The binder covered a surface of a bacterial metal-sulfur cluster assembly factor that is made mostly of loops, with contributions from a strand and short stretches of helix. This surface mixes hydrophobic side chains and exposed backbone with a few charged groups. The binder was a helical minibinder of 92 residues that met the target mainly through its first and third helices.

Target sequence: MTGIKAAARLIPHPGRRPAEPKEAPVTEPAALDAEAVRTALRGVLDPELGLDIVSLGLVETIESAPGNLSVGLIMTALACPLHGHLAREAEAALRRAAPGGTAVSVRVLDAPAWTPVRMAPEARRRLGW

Starting binder sequence: SEYSERERRINLRNYRAAEEDFEEILRDRDLSGEDRRRAREMLRRIRRAIRLLEEEEISDEDWREIKKIFKDVMPTELEVEDRIEERRRRRQ

A model of the two together, with the target as the first chain:
């Protein structure tokens, strides 16, 4: 949706139109809210435990703003050696969920430590823990 | 090996946190005698994992052991904490 207003400022001349500055979107793409972020991330499974990274308590930070989405993940010991794989899967899932043009970043954080109390109660039951 | 220094750091942080958790468990007044023995065993295994992670090189066999320790320790932490909470509730 463009908010182009006064047509008088954009009067074309015969034979050649002036080069308009490329109109940036009036606004950045809308921010994806935190629950929508978590919903997208529930599609990302830890390969050792077979549960989603949200239920395992791996999502530590969500920084969502118009045009920019950054998520920080922590990891269990079992994610070795392919911790980057989970981050890439999370990034892909978020790119599919976010409005087009959103810069998406997922990082593996060194802290805090993961501990089992971070798991959702449902996840604990599914593992038999 | 194919493991990075980041993976070593993450694992050490997680095992140090587990070490602290089990040290606190062992100080809890509501810890049963049977669970005290289990908690001591888990703490011993946690400390072994930490020693392996602190080696200059970590063999594939050592990484397998580190993963095995994780799979035993983490469920045990939850089980023991649940039983402590249950005993505390009954004592009230």
């Amino acid at each position: 949706m463009t908010g182009i207003k006064a047509a008088a400022r954009l009067i074309p001349h015969p034979g050649r139109r002036p080069a308009e500055p490329k109109e940036a979107p009036v606004t950045e793409p809308a921010a994806l809210d935190a629950e929508a972020v978590r919903t997208a991330l529930r599609g990302v499974l830890d390969p050792e435990l077979g549960l989603d990274i949200v239920s395992l308590g791996l999502v530590e930070t969500i920084e969502s703003a118009p045009g920019n989405l950054s998520v920080g993940l922590i990891m269990t010991a079992l994610a070795c050696p392919l911790h980057g794989h989970l981050a890439r899967e999370a990034e892909a899932a978020l790119r599919r969920a976010a409005p087009g043009g959103t810069a998406v970043s997922v990082r593996v954080l060194d802290a805090p430590a993961w501990t089992p109390v971070r798991m959702a109660p449902e996840a604990r039951r599914r593992l038999g823990w | 090996s194919e493991y990075s220094e980041r993976e070593r750091r993450i694992n050490l942080r997680n095992y140090r946190a587990a070490e602290e958790d089990f040290e606190e468990i062992l100080r809890d007044r509501d810890l049963s005698g049977e669970d005290r023995r289990r908690a001591r065993e888990m703490l011993r295994r946690i400390r072994r994992a930490i020693r392996l992670l602190e080696e200059e090189e970590i063999s594939d066999e050592d990484w397998r052991e580190i993963k095995k320790i994780f799979k035993d320790v983490m469920p045990t932490e939850l089980e023991v904490e649940d039983r402590i909470e249950e005993r505390r509730r009954r004592r009230q």

All structures and effects on binding described here were computed with a model, and none was measured. Every change was made in the binder, and each variant was built from and compared with the current lead, initially the starting design.

## Variant 1

R6L + E7R + R13V + E81M was predicted to weaken binding greatly, and no reliable complex emerged. In the first helix, binder Arg6 and Arg13 had hydrogen-bonded to the target backbone at Val108 and Asp110, respectively, while Glu7 lay against target Cys80, Pro81 and His83. Binder Glu81 had only grazed the target. Leucine and valine cannot make the arginines' hydrogen bonds, which may have mattered, but no single change could be blamed.

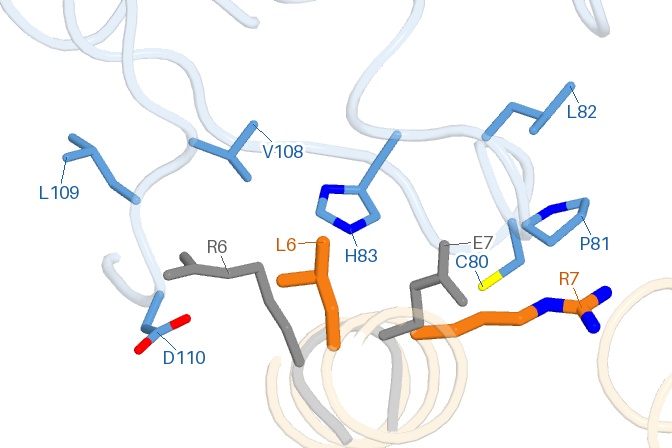
R6L and E7R laid onto the earlier design's pose near target Cys80, Pro81, His83, Val108 and Asp110, with old side chains gray, new ones orange and target residues blue. These views use one predicted model apiece and draw its polar contacts as dashes; the discussion ignores those that don't recur across predictions.

## Variant 2

E7D came out ahead in the prediction. The shorter side chain still lay against target Cys80 and Pro81, but now formed a hydrogen bond with His83, where glutamate had only packed. Binder Ile10 also reached target Cys80, amid small gains and losses elsewhere. Removing one methylene probably placed the carboxylate at a better distance from the histidine. This variant became the current lead.

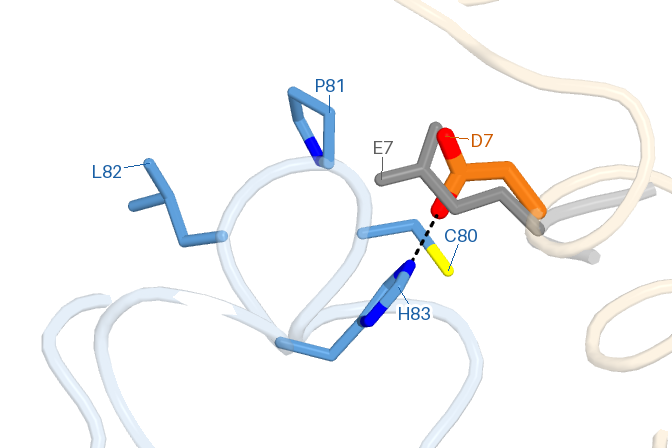
E7D beside target Cys80, Pro81 and His83.

## Variant 3

With D7A + F70M + L78M, predicted binding fell sharply and the binder had no dependable placement. Alanine could not keep the hydrogen bond to target His83. In the third helix, binder Phe70 had rested on target Ala77, Leu78 and Trp114, and binder Leu78 on Pro116, Val117 and Arg124. Flexible methionines may have filled these sites less well, compounding the loss in the first helix.

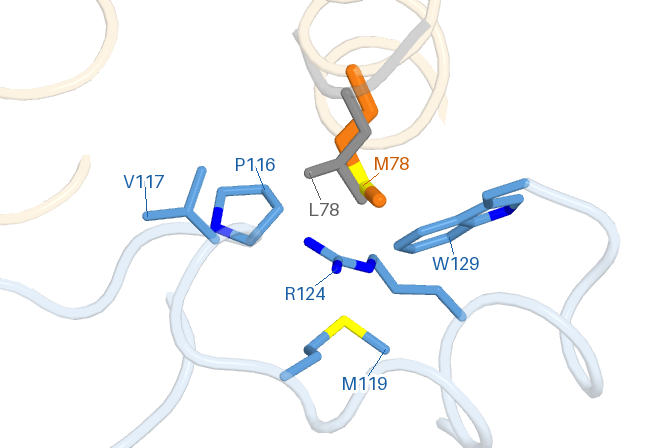
L78M near target Pro116, Val117, Arg124 and Trp129.

## Variant 4

K68R left predicted binding essentially unchanged. Neither lysine nor arginine at this third-helix position made lasting contact with the target. Neighboring binder Lys67 lost its salt bridge to target Glu48 without evident cost, and the change was not kept.

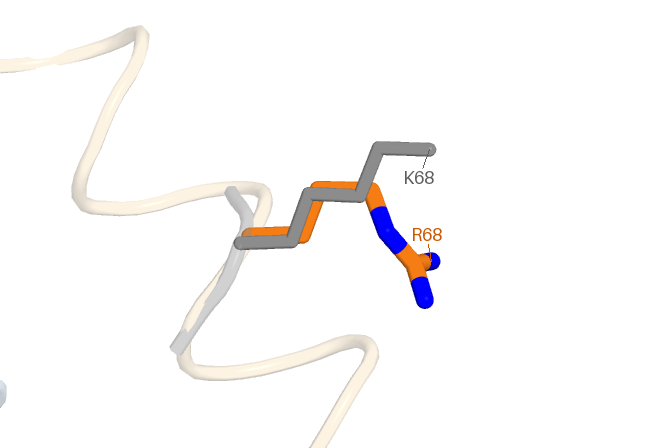
K68R, with no target residue close enough to be drawn.

## Variant 5

D7I + I10N + L78M + D82Q came out far behind in the prediction. Binder Ile7 packed on target Met75, Cys80 and Pro81 but could not hydrogen-bond to His83. Binder Asn10 gained a hydrogen bond to the target's Thr76 backbone while giving up isoleucine's packing on Cys80 and His83. In the third helix, Met78 traded target Pro116, Val117 and Arg124 for Trp129, and Gln82 lost the salt bridge to Arg124. The binder shifted as a whole, and its new contacts apparently did not repay the losses.

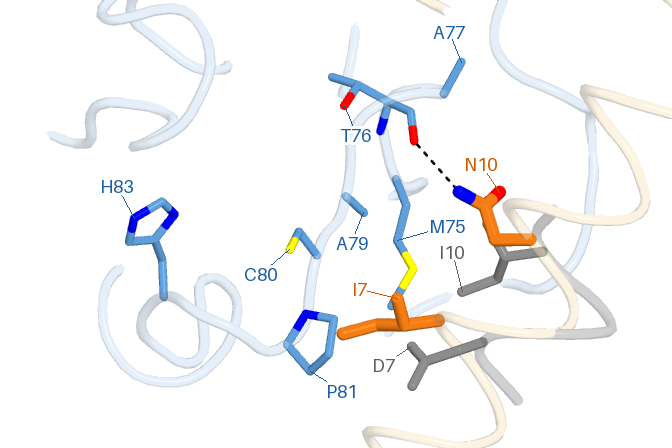
D7I and I10N near target Met75, Thr76, Cys80, Pro81 and His83.

## Variant 6

S4I + K67A + E81K was predicted to weaken binding. Binder positions 4 and 81 had little or no target contact before or after. Binder Lys67, however, had paired with target Glu48, packed on Leu78 and hydrogen-bonded to the Cys80 backbone, nearly all beyond the reach of alanine. The binder's N-terminal loop also lost contact with target Cys80 and Pro81. Shortening residue 67 was a plausible cause, though it was not tested alone.

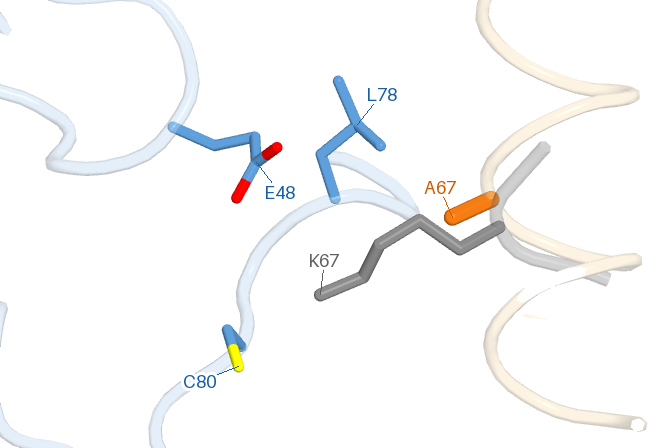
K67A beside target Glu48, Leu78 and Cys80.

## Variant 7

For S4N + R13S + P75T + E77M, the model predicted much weaker binding. Binder Arg13 had hydrogen-bonded to the target's Asp110 backbone and lain along Ala111 and Ala113, whereas serine scarcely reached this loop. Binder Asn14 also lost its hydrogen bonds to the Met75 and Trp114 backbone, gaining one to Ala77. Binder Thr75 and Met77 kept their predecessors' contacts with target Trp129 and Pro116, and Asn4 only brushed His83. The damage therefore seemed to center on positions 13 and 14.

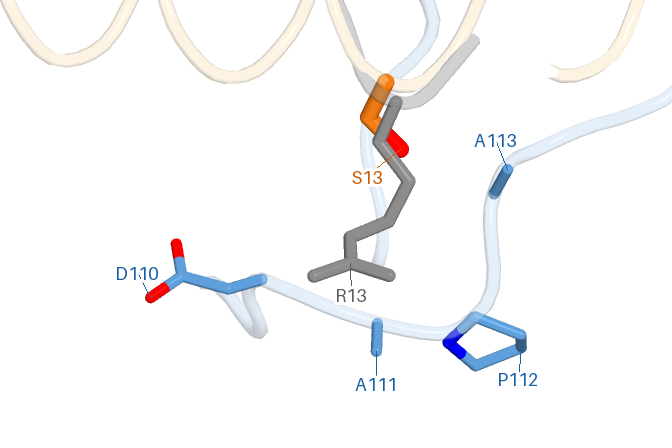
R13S beside target Asp110, Ala111 and Ala113.

## Variant 8

E77V came out behind in the prediction. Valine packed on target Pro116 as glutamate had, so the local contact did not explain the result. Farther along the interface, binder Lys67 and Lys71 lost contacts with target Glu48, and Met74 with target Leu78. Beta-branched valine suits helices poorly and may have disturbed the seating of the third helix.

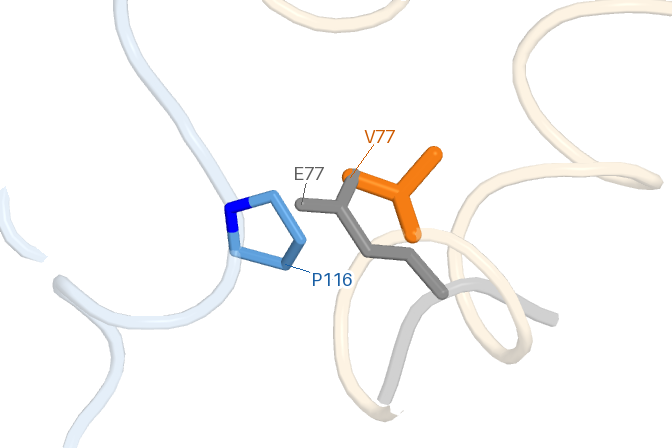
E77V against target Pro116.

## Variant 9

On its own, F70M was predicted to weaken binding. Methionine kept the contacts with target Ala77 and Leu78 but no longer packed on Trp114. A broad, rigid aromatic ring appeared better able to span these residues than a slender, flexible chain. Phe70 was retained.

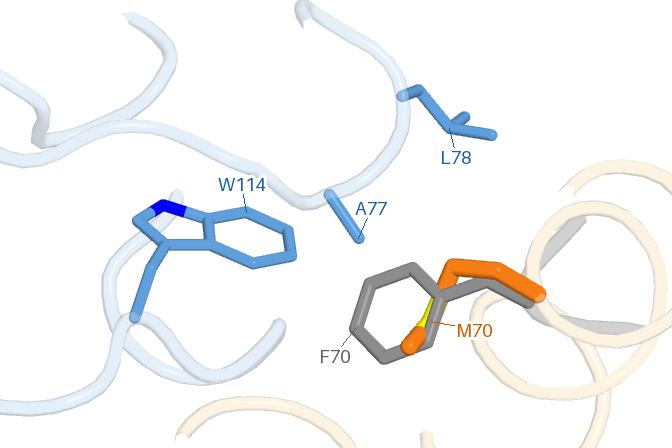
F70M among target Ala77, Leu78 and Trp114.

## Variant 10

I10R + F70V + D82G fell far behind in the prediction, with no trustworthy bound arrangement. It put a long, charged side chain where binder Ile10 had packed on target Met75, Cys80 and His83, and removed the ring at position 70. Glycine also eliminated the salt bridge to target Arg124 and may have loosened the helix. Variant 9 made the lost ring a likely contributor.

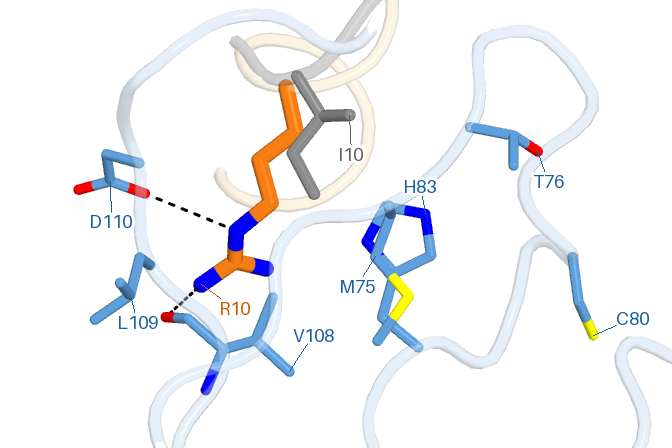
I10R near target Met75, Cys80 and His83.

## Variant 11

K67L + L78F + D82S was predicted to weaken binding substantially. Binder Leu67 still packed on target Leu78 but could not make lysine's polar contacts with Glu48 and the Cys80 backbone. Binder Phe78 kept target Pro116 and Arg124 while exchanging Val117 for Trp129, and Ser82 lost the bridge to Arg124. Contacts with target Cys80 and Pro81 thinned at the far end of the interface, suggesting that the bulkier ring or the lost polar anchors had altered the overall fit.

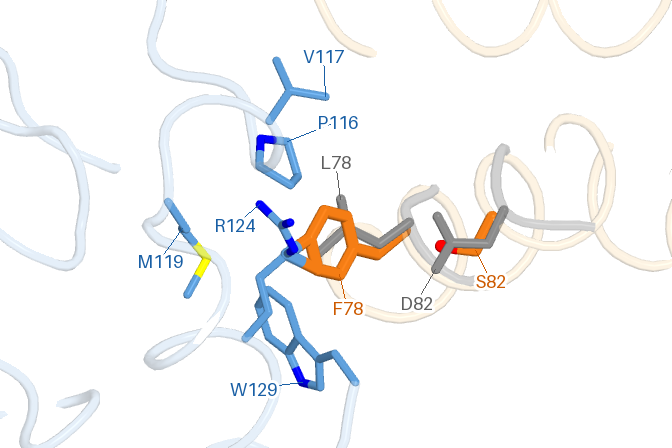
L78F and D82S near target Pro116, Val117, Arg124 and Trp129.

## Variant 12

D82R made no appreciable difference to predicted binding. The charge reversal removed the salt bridge to target Arg124, leaving the new arginine in glancing contact with Trp129. This peripheral ion pair thus seemed dispensable, and its loss alone was unlikely to explain variants 5, 10 and 11. The current lead kept Asp82.

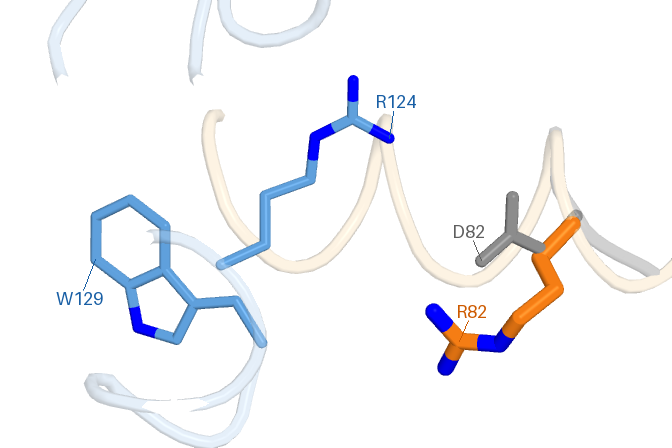
D82R near target Arg124 and Trp129.

## Variant 13

R6A came out level with the current lead in the prediction. Binder Arg6 had packed on target His83 and paired with Asp110, whereas alanine only skimmed His83. Binder Arg9 lost its bridge to Asp110 too, while Asn14 exchanged its hydrogen bond to Trp114 for contacts with target Thr76 and Ala77. Either these exposed salt bridges contributed little or the rearrangement compensated. The change was not carried forward.

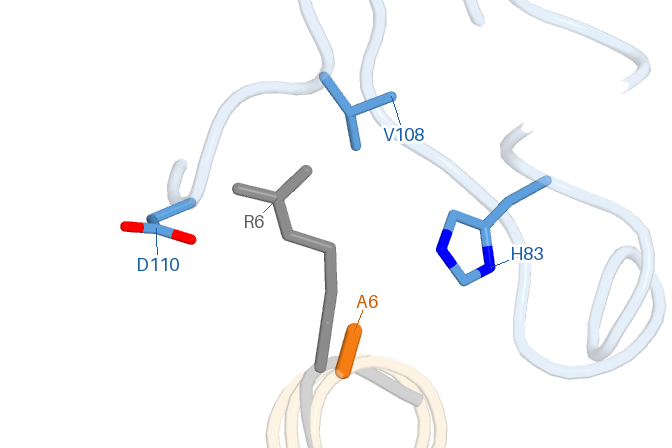
R6A near target His83, Val108 and Asp110.

## Variant 14

A large loss of binding was predicted for D7Q + N14L + M74F, and the complex could not be modelled reliably. Binder Asn14 had hydrogen-bonded to the target backbone at Met75 and Trp114, which a leucine side chain cannot do. Binder Met74 had fitted among target Leu78, Trp114, Pro116 and Trp129, where a rigid ring may have been too bulky. Glutamine also lengthened and neutralized the partner of target His83. These effects could not be separated.

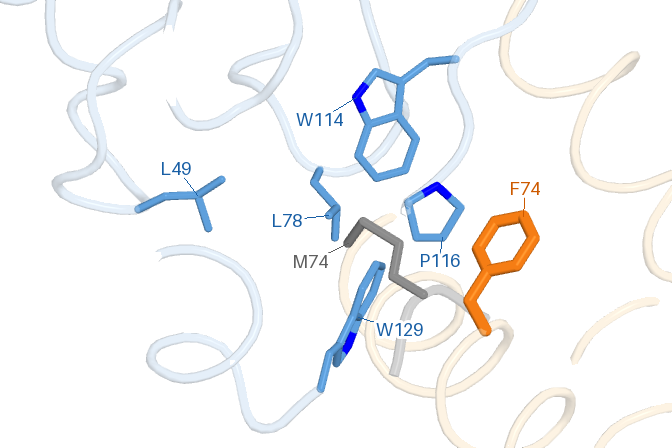
M74F among target Leu49, Leu78, Trp114, Pro116 and Trp129.

## Variant 15

D7Q + N14Y + K67M came out far behind in the prediction and yielded no convincing complex. Tyrosine was probably too large for the site where binder Asn14 met the target backbone, and methionine lacked the charge with which Lys67 had engaged target Glu48. Because this variant and the previous one both altered positions 7 and 14, neither showed which mattered more.

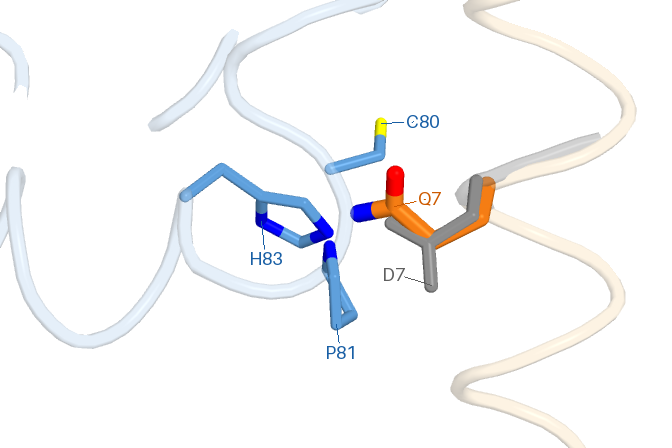
D7Q laid onto the earlier design's pose beside target Cys80, Pro81 and His83.

## Variant 16

D21M + K67R + K71Y was predicted to strengthen binding. Binder Arg67 preserved the salt bridge to target Glu48 and the packing on Leu78, though not the hydrogen bond to Cys80. Binder Tyr71 replaced lysine's salt bridge to Glu48 with a hydrogen bond, kept target Leu78, and added packing on Leu49 and Trp129. Position 21 lost its faint contact with target Thr115. A ring that covers hydrophobic surface while offering a hydroxyl was the likeliest source of the gain, although it was not isolated. All three changes entered the current lead.

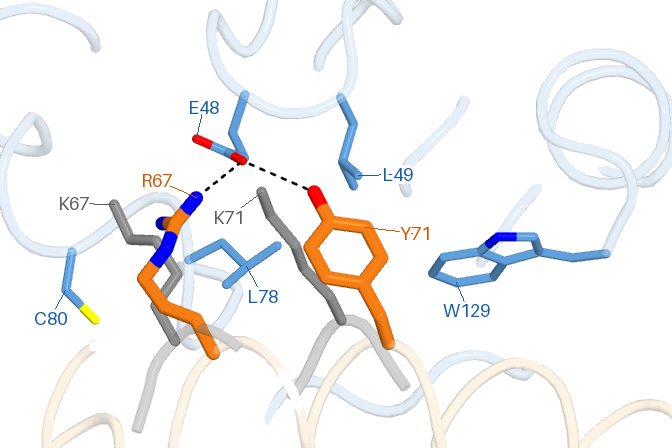
K71Y and K67R near target Glu48, Leu49, Leu78 and Trp129.

## Variant 17

Y15W + L31V + R47E + E81L came out ahead in the prediction. Binder Tyr15 had only grazed target Ala77, whereas tryptophan packed on it and hydrogen-bonded to its backbone, presumably through the indole NH. Binder Asn11 moved from target Ala77 to Ala79, and Asn14 added a hydrogen bond to the Thr76 backbone, while Tyr71 lost contact with target Leu78. Binder positions 31 and 47 stayed clear of the target, and 81 remained marginal. The contacts pointed to Trp15, but indirect effects of the others could not be excluded. All four changes were kept.

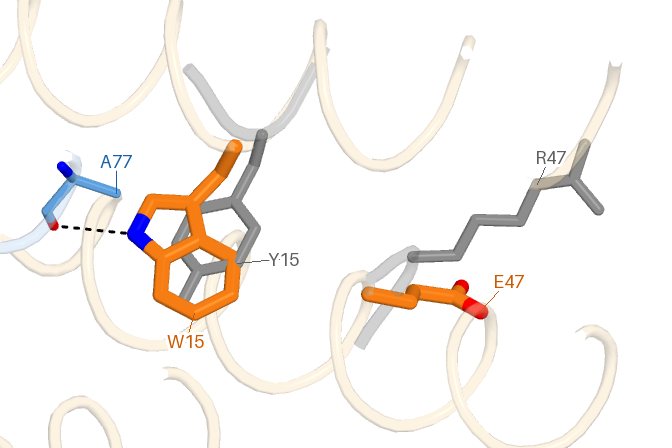
Y15W and R47E, with target Ala77 drawn.

## The final design

Variant 17 was the best design overall, with a confidently modelled interface and much stronger predicted binding than the start. It carried E7D + Y15W + D21M + L31V + R47E + K67R + K71Y + E81L.

Final binder sequence: SEYSERDRRINLRNWRAAEEMFEEILRDRDVSGEDRRRAREMLRRIERAIRLLEEEEISDEDWREIRKIFYDVMPTELEVLDRIEERRRRRQ

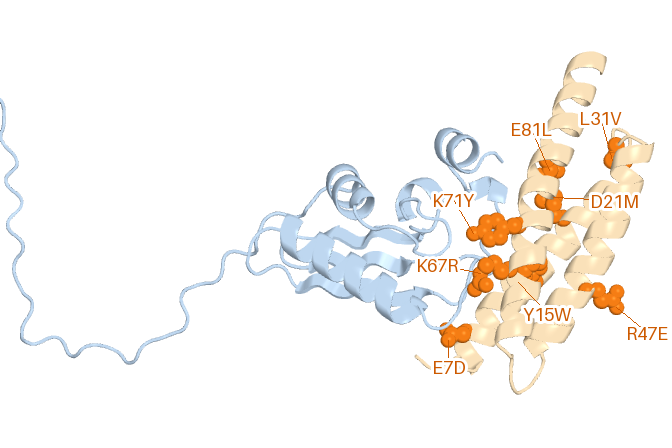
The whole final complex, with the target pale blue, the binder pale orange and side chains that differ from the start shown as orange spheres.

## What the target wants from a binder

From the first helix, the predictions favored precisely placed hydrogen bonds. Binder position 7 did best as a short aspartate facing target His83. Asn11, Asn14 and Trp15 bonded to exposed backbone in the target's Met75 to Ala79 loop, with Asn14 also reaching Trp114, and the long Arg13 met the Asp110 backbone.

From the third helix, they favored well-fitted hydrophobic side chains: an aromatic ring at binder position 70 against target Leu78 and Trp114, methionine at 74 between Trp114, Pro116 and Trp129, and leucine at 78 against Pro116, Val117 and Trp129. Target Glu48 was best served by a long cation at binder position 67 together with a tyrosine at 71, which also covered target Leu49 and Trp129.

The predictions argued against methionine at binder position 70 and valine at 77, each tested alone. Replacing Asp7, Ile10, Arg13, Asn14, Met74 or Leu78, or removing the charge at 67, also fared poorly, though only in combination with other changes. The salt bridges from binder Arg6 and Asp82 could each be given up at little predicted cost, so the model appeared to favor close packing and hydrogen bonding over charge pairs at the rim.